# Mutating a nanobody against a T5 Orf172 domain protein

The target is a bacteriophage T5 Orf172 DNA-binding domain-containing protein.

Target sequence: MIKVPETSELADFNIADYSTPPLEKYTDRRGYLYIVFDSAFPDYIKVGRTSDCKKRLIGYNSDRPYPTVKMLFISEMFEDVNEMERRVLSYMYDNTPPTTLSKEWFEIQHKDKLIEIIEKAEREYSSQKDEE

Starting nanobody, numbered sequentially: EVQLVESGGGLVQPGGSLRLSCAASGFPIDVFDMAWFRQAPGKEREFVAESTWTGIANYGASVVGRFTMSRDDSKNTVYLQMNSLRAEDTAVYYCAAKRIRARSTTYEYWGQGTLVTVSS

Backbone model:
């Protein structure tokens, strides 16, 4: 297994985050969970979160000779997508351990399970919304 | 509640133009595939046009080159520009939407329709 290059580790310092938005933007956690498939890596899928699916997809397809990435699944909008992602990943790890060092990538054979878990999160969210 | 409301239908002469609108509420169309279908009296519903959530447009063979579908995600609205209208375009036009799901090909939300009549 090849480790993530040091350049990506430097990007993880998030130096741009010095200039993070005002405090009210830190409290806006709305967004979608999604599943992407990249035909350049056909054995895998990735789960992620975003407030803007179009910008995220454009980002995945940047600097490529072809747009090899598609979104296979986009959830309902969650009011706290960070928490929903955490629950979904925790559930996947308890039931389908990842085969890579990346915590967000899974072998494609687990696609239906990941979809099932996200749909379960959607149903639980909808039940809470109805009670409010 | 999810709602799609079409507007802009009416009576138009052959060779004329008409622009349909479909306003969505209860969901953001920017993560949905959107489409127009039509149904003439006594006929089955016919696919007219689709705009994928990424903005790719697809058209039925009977309307390609004459109709243009567009979307304005900021207004949560899609449009159908119909040019060079013919008598056979007379139908009720329906707006439809579907979520992005791995195996779903079925449009799940539908409007009530708007009537377009092309007649001399």
């Amino acid at each position: 297994m090849i480790k993530v290059p040091e350049t990506s580790e430097l990007a993880d310092f998030n130096i741009a985050d010095y200039s993070t938005p005002p405090l009210e933007k830190y409290t806006d956690r709305r967004g979608y969970l999604y599943i992407v498939f990249d035909s350049a890596f056909p054995d895998y899928i990735k789960v992620g979160r975003t407030s803007d699916c179009k910008k995220r997809l454009i980002g995945y397809n940047s600097d490529r000779p072809y747009p090899t990435v598609k979104m296979l699944f986009i959830s309902e909008m969650f009011e706290d997508v960070n928490e929903m992602e955490r629950r979904v990943l925790s559930y996947m790890y308890d039931n389908t351990p990842p085969t890579t060092l990346s915590k967000e990538w899974f072998e494609i054979q687990h696609k239906d399970k990941l979809i099932e878990i996200i749909e379960k999160a959607e149903r639980e969210y909808s039940s809470q919304k109805d009670e409010e | 509640e999810v709602q799609l409301v079409e507007s802009g239908g009416g009576l138009v002469q052959p060779g004329g133009s008409l622009r349909l609108s479909c306003a969505a509420s209860g969901f953001p169309i920017d993560v949905f595939d959107m489409a127009w279908f039509r149904q003439a009296p006594g006929k089955e519903r016919e696919f007219v046009a689709e705009s994928t959530w990424t903005g790719i447009a697809n058209y039925g063979a009977s309307v390609v080159g004459r109709f243009t579908m567009s979307r304005d995600d900021s207004k949560n609205t899609v449009y159908l520009q119909m040019n060079s209208l013919r008598a056979e375009d007379t139908a009720v036009y329906y707006c439809a939407a579907k979520r992005i799901r791995a195996r779903s090909t079925t449009y799940e939300y539908w409007g009530q329709g708007t009537l377009v009549t092309v007649s001399s």

The structures here are computed, so every effect on binding is a prediction rather than a measurement.

## I100T and R101G

In the nanobody's CDR3 loop, I100 packs against target I74 and shares a backbone hydrogen bond with it. R101 rests on target F73 and forms salt bridges with E119 and E122. Can smaller residues stand in?

Prediction: The modelled interaction gets much weaker, with no reliable pose. Glycine removes the charge and threonine offers less hydrophobic surface; either could matter.

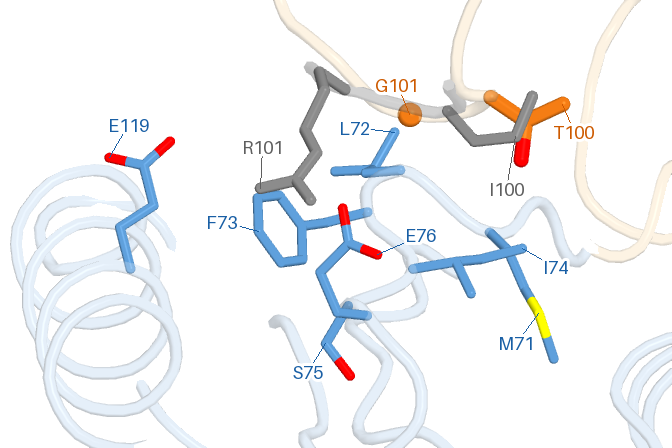
R101G and I100T overlaid on the earlier pose near target F73, I74 and E119, with old side chains gray, new ones orange and target residues blue. Dashes in these pictures mark polar contacts in a single prediction; the description keeps to bonds found in a majority of the models.

## P28V and R101I

P28, in CDR1, grazes target Y32, while R101 pairs with two target glutamates. What do branched hydrophobic residues do here?

Prediction: Binding is predicted to diminish sharply, and docking becomes uncertain. Isoleucine cannot form salt bridges, a likely cost.

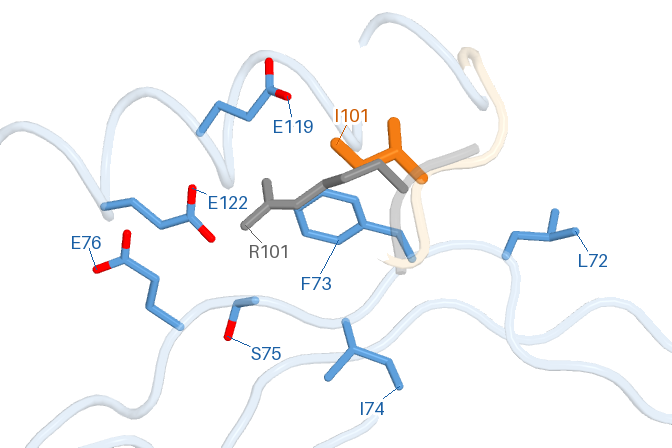
R101I near target F73, E119 and E122.

## I100V, R101M and A102M

I100 and R101 lie along a target strand, where A102 makes a backbone hydrogen bond to L72. How does an all-hydrophobic stretch fare?

Prediction: The set is predicted to be very harmful, leaving no trustworthy pose. Methionine has much of arginine's reach, but its lack of charge may be the problem.

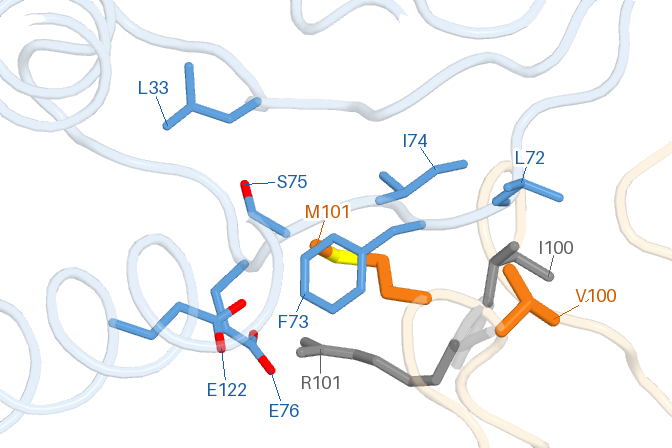
R101M and I100V overlaid on the earlier pose beside target F73, I74 and E122.

## D30E, A102M and R103Y

D30 brushes target Y32 and K54, A102 bonds to L72's backbone, and R103 only skims D112. What changes with these replacements?

Prediction: The modelled interaction gets stronger, and this variant becomes the running best. M102 keeps the backbone bond and packs against target L72, K111 and I115. Y103 hydrogen-bonds to D112 and packs against it and I115, while E30 stays peripheral. The added packing may explain the gain, though no mutation is tested alone.

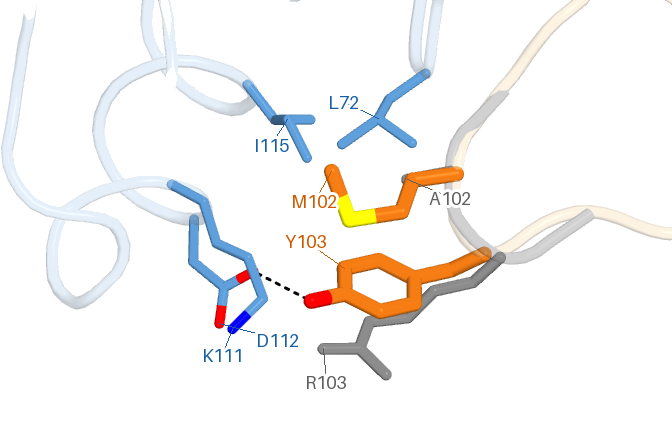
A102M and R103Y beside target L72, K111, D112 and I115.

## W53F, I100V and M102V

W53, in CDR2, covers target C53, K54, L57, M71 and I74, with a backbone hydrogen bond to K54. I100 contacts target I74, and M102 reaches L72, K111 and I115. Can all three shrink?

Prediction: Trimming them is predicted to diminish binding. F53 loses target K54 and L57, V102 retains only L72, and Y103 lets go of D112. V100 keeps isoleucine's contacts. The smaller ring's reduced coverage is a plausible cause.

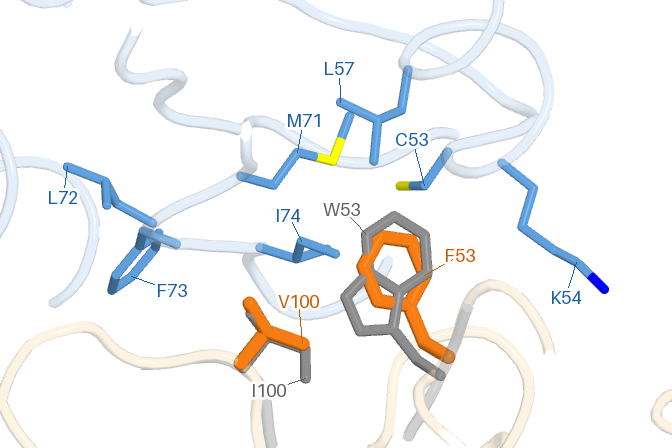
W53F and I100V among target C53, K54, L57, M71 and I74.

## I100Y, R101Y and M102E

These CDR3 residues run along target L72, F73 and I74. Does that strand accept two tyrosines and a glutamate?

Prediction: No dependable pose emerges, and the modelled interaction is far weaker. Removing a positive charge and adding a negative one probably suits the nearby target glutamates poorly.

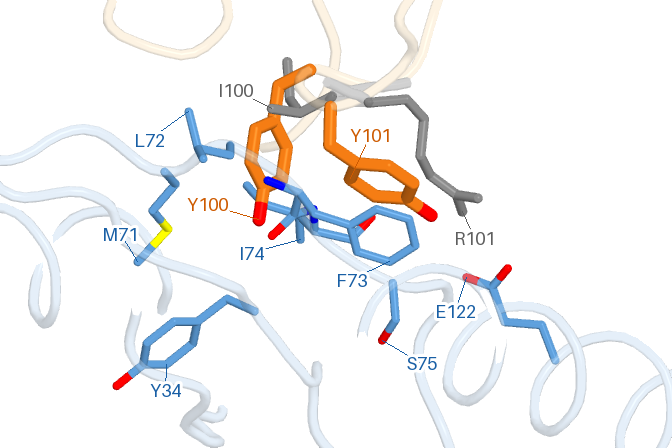
R101Y and I100Y overlaid on the earlier pose near target F73, I74 and E122.

## P28I and W53M

In the running best, P28 packs against target Y32, and W53 spans the patch from C53 to I74. Can nonaromatic hydrophobic residues serve?

Prediction: The pair is predicted to be very harmful. I28 makes no lasting contact, M53 touches only target I74, and nanobody E30 sits near the like-charged target D52. Methionine probably cannot replace tryptophan's broad, flat surface.

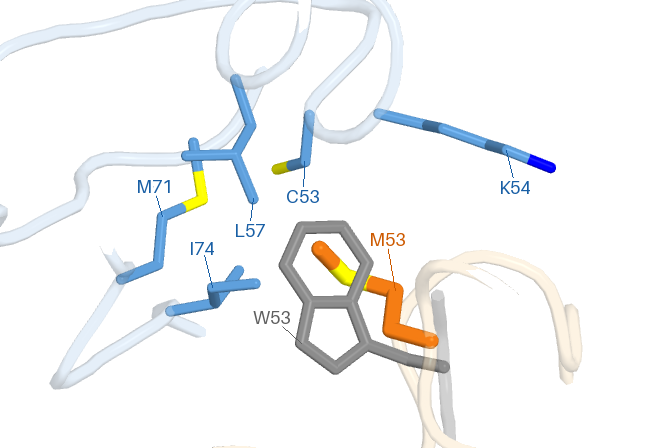
W53M beside target C53, K54, L57, M71 and I74.

## V31T and I100V

V31, in CDR1, nestles against target Y32, C53 and I74, and I100 also touches I74. Do conservative swaps register?

Prediction: The modelled interaction weakens. Both new residues keep their partners, although M102 loses target I115. The contacts explain little, but a hydroxyl in a hydrophobic spot or one carbon fewer at position 100 could be costly.

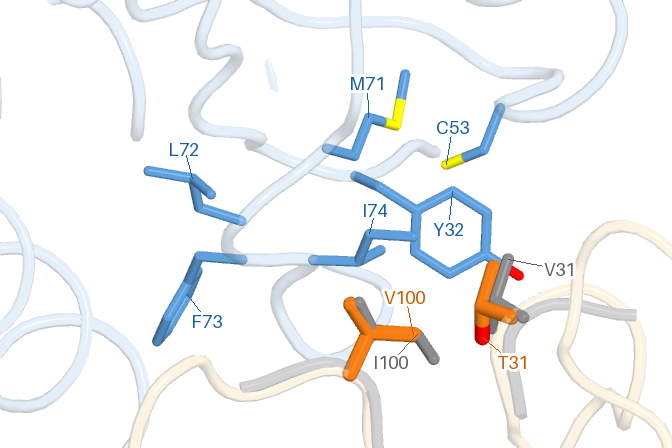
I100V and V31T near target Y32, C53 and I74.

## V31L and R101Y

V31 sits against target Y32, C53 and I74, and R101 links F73 with the glutamates. How do leucine and tyrosine compare?

Prediction: Predicted binding falls steeply, with no settled pose. Leucine may crowd its site, and tyrosine cannot supply arginine's charge.

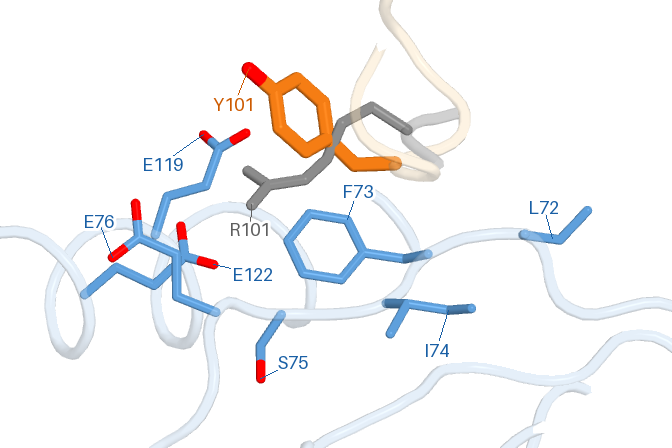
R101Y overlaid on the earlier pose near target F73, E119 and E122.

## I100Y and M102W

I100 and M102 hydrogen-bond to the backbone of target I74 and L72 and pack against those residues. What happens with aromatic rings?

Prediction: They are predicted to be very harmful, and the nanobody cannot be placed reliably. Their bulk may obstruct the close approach that backbone pairing needs.

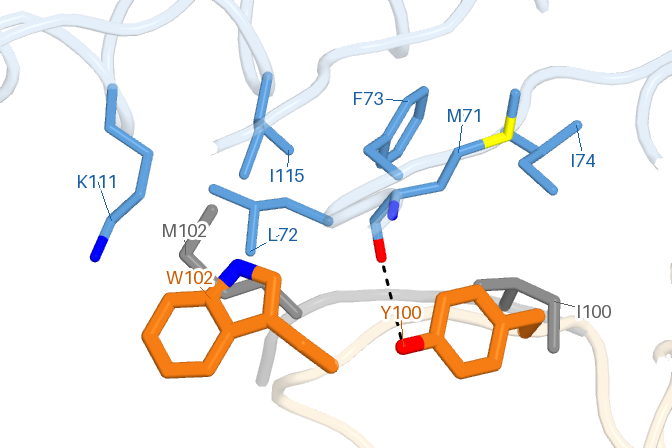
M102W and I100Y near target L72, I74, K111 and I115.

## V31M, T54V and R101I

V31 packs around target Y32, T54 in CDR2 grazes L57, and R101 holds its salt bridges. What does a more hydrophobic trio do?

Prediction: The modelled interaction is much weaker and its geometry uncertain. Loss of R101 is again a suspect, though the other mutations may contribute.

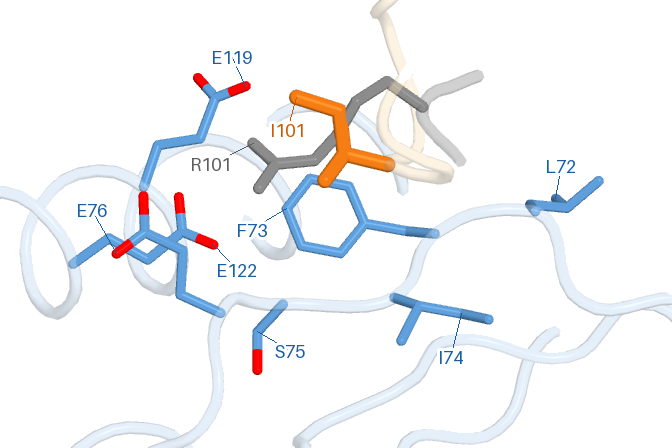
R101I overlaid on the earlier pose beside target F73, E119 and E122.

## W53I, R99Y and Y103W

W53 covers the patch around target L57, R99 in CDR3 forms a salt bridge with E76, and Y103 engages D112 and I115. Can the rings be redistributed?

Prediction: This is predicted to diminish binding greatly, without a credible pose. Giving up both W53's surface and R99's charge probably costs too much.

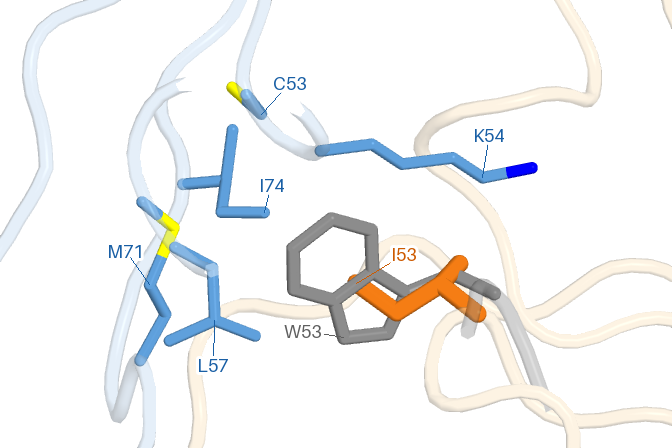
W53I overlaid on the earlier pose near target C53, K54, L57 and I74.

## R101F and Y103G

R101 contacts target F73, E119 and E122, while Y103 lies against D112 and I115. What follows from phenylalanine and glycine?

Prediction: Modelled binding drops heavily, and no convincing pose remains. Phenylalanine could in principle stack on target F73, but cannot pair with glutamates.

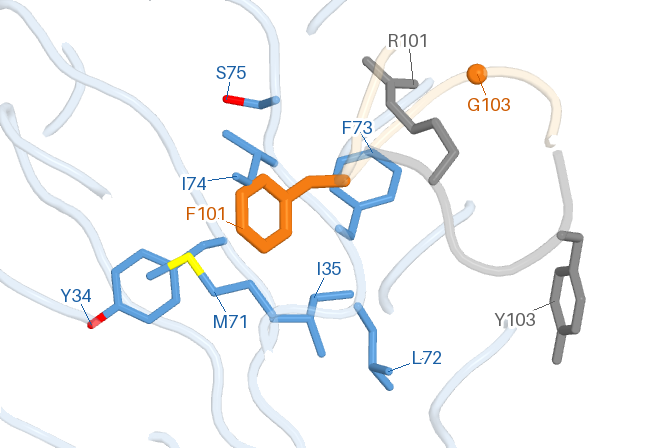
R101F and Y103G overlaid on the earlier pose near target L72, F73 and I74.

## M102V and Y103G

M102 packs against target L72, K111 and I115, and Y103 hydrogen-bonds to D112. What if both get smaller?

Prediction: The pair is predicted to boost binding, giving a new running best. V102 keeps its backbone bond and packing with target L72, while G103 has no stable contact. R99 leaves target E76 to pack on F73, hydrogen-bond to I74's backbone and take over E122 from R101.

Glycine's flexibility may allow this rearrangement. Both mutations appeared in weaker variants, which suggests that their companions, at positions 53, 100 or 101, did the damage there.

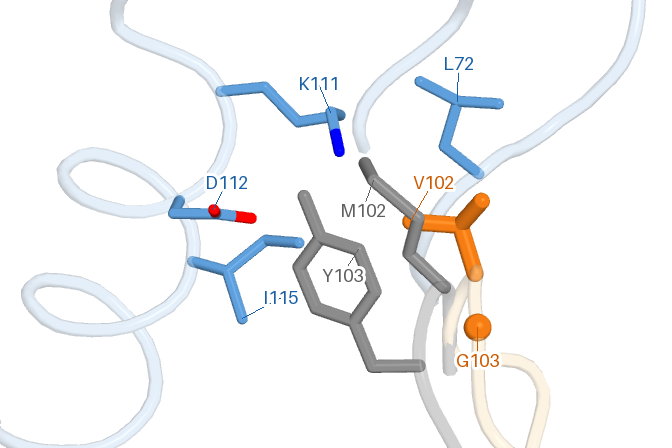
M102V and Y103G near target L72, K111, D112 and I115.

## E30D and T54N

E30 now hydrogen-bonds to target Y32, and T54 lightly touches L57. Do these polar swaps matter?

Prediction: They are predicted to be harmful. D30 merely brushes target Y32 and K54, and N54 makes no consistent contact. Aspartate may be too short to hold the hydrogen bond.

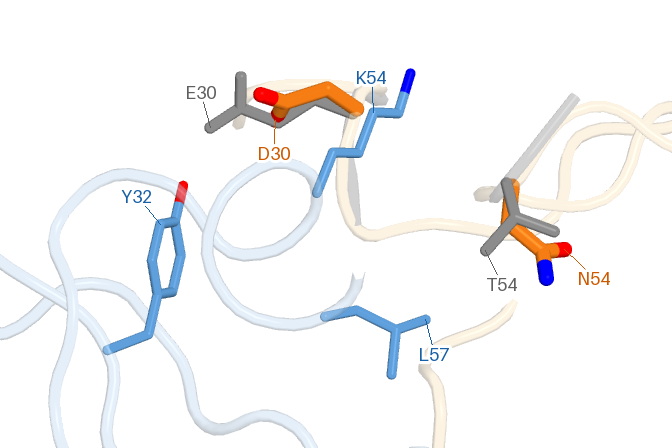
E30D and T54N beside target Y32, K54 and L57.

## R99I and I100E

R99 engages target F73, I74 and E122, and I100 pairs with I74. How do isoleucine and glutamate fit?

Prediction: The modelled interaction weakens drastically, with no clear pose. A salt bridge becomes impossible and an acid replaces a hydrophobic contact, both likely penalties.

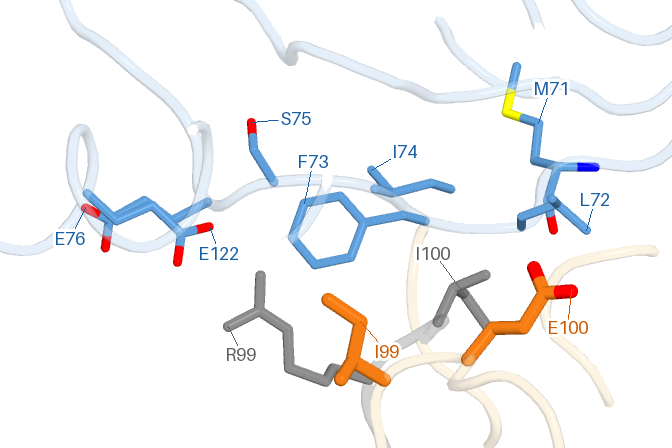
R99I and I100E overlaid on the earlier pose near target F73, I74 and E122.

## E30Y, T54F and R99N

E30 bonds to target Y32, T54 skims L57, and R99 bridges to E122. What about two rings and an amide?

Prediction: The combination is predicted to be very harmful, and docking is unreliable. Asparagine lacks arginine's reach and charge, and the rings may add crowding.

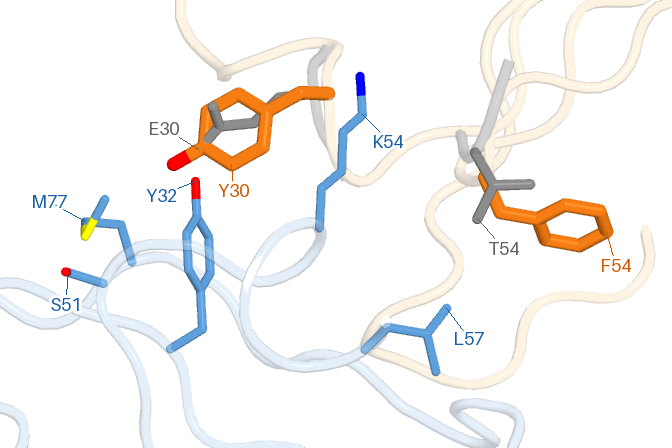
E30Y and T54F overlaid on the earlier pose near target Y32, K54 and L57.

## What the target wants

The best design comes from the M102V and Y103G variant, and carries D30E, A102V and R103G relative to the start. Its modelled interaction is much stronger than the starting nanobody's, and its interface is confidently predicted.

Final sequence: EVQLVESGGGLVQPGGSLRLSCAASGFPIEVFDMAWFRQAPGKEREFVAESTWTGIANYGASVVGRFTMSRDDSKNTVYLQMNSLRAEDTAVYYCAAKRIRVGSTTYEYWGQGTLVTVSS

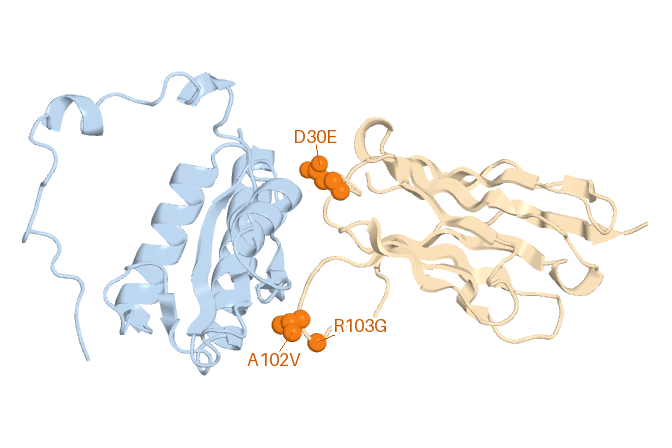
The final complex, with the target pale blue, the nanobody pale orange and side chains that differ from the start as orange spheres.

The predictions favor a CDR3 that pairs its backbone with target L72 and I74, using isoleucine at 100 and valine at 102, followed by glycine at 103. They favor arginines at 99 and 101, which pack on target F73 and reach E122 and E119 respectively. Every variant replacing either arginine fares far worse, though always alongside other mutations.

Elsewhere, the models prefer broad W53 across target C53, K54, L57, M71 and I74, with compact, hydrophobic V31 beside it. P28 and E30 contact target Y32, and framework D73 forms a salt bridge with target K54. The changes to avoid, on these predictions, are neutralizing the arginines, shrinking W53, and putting bulky rings or acids at 100 and 102.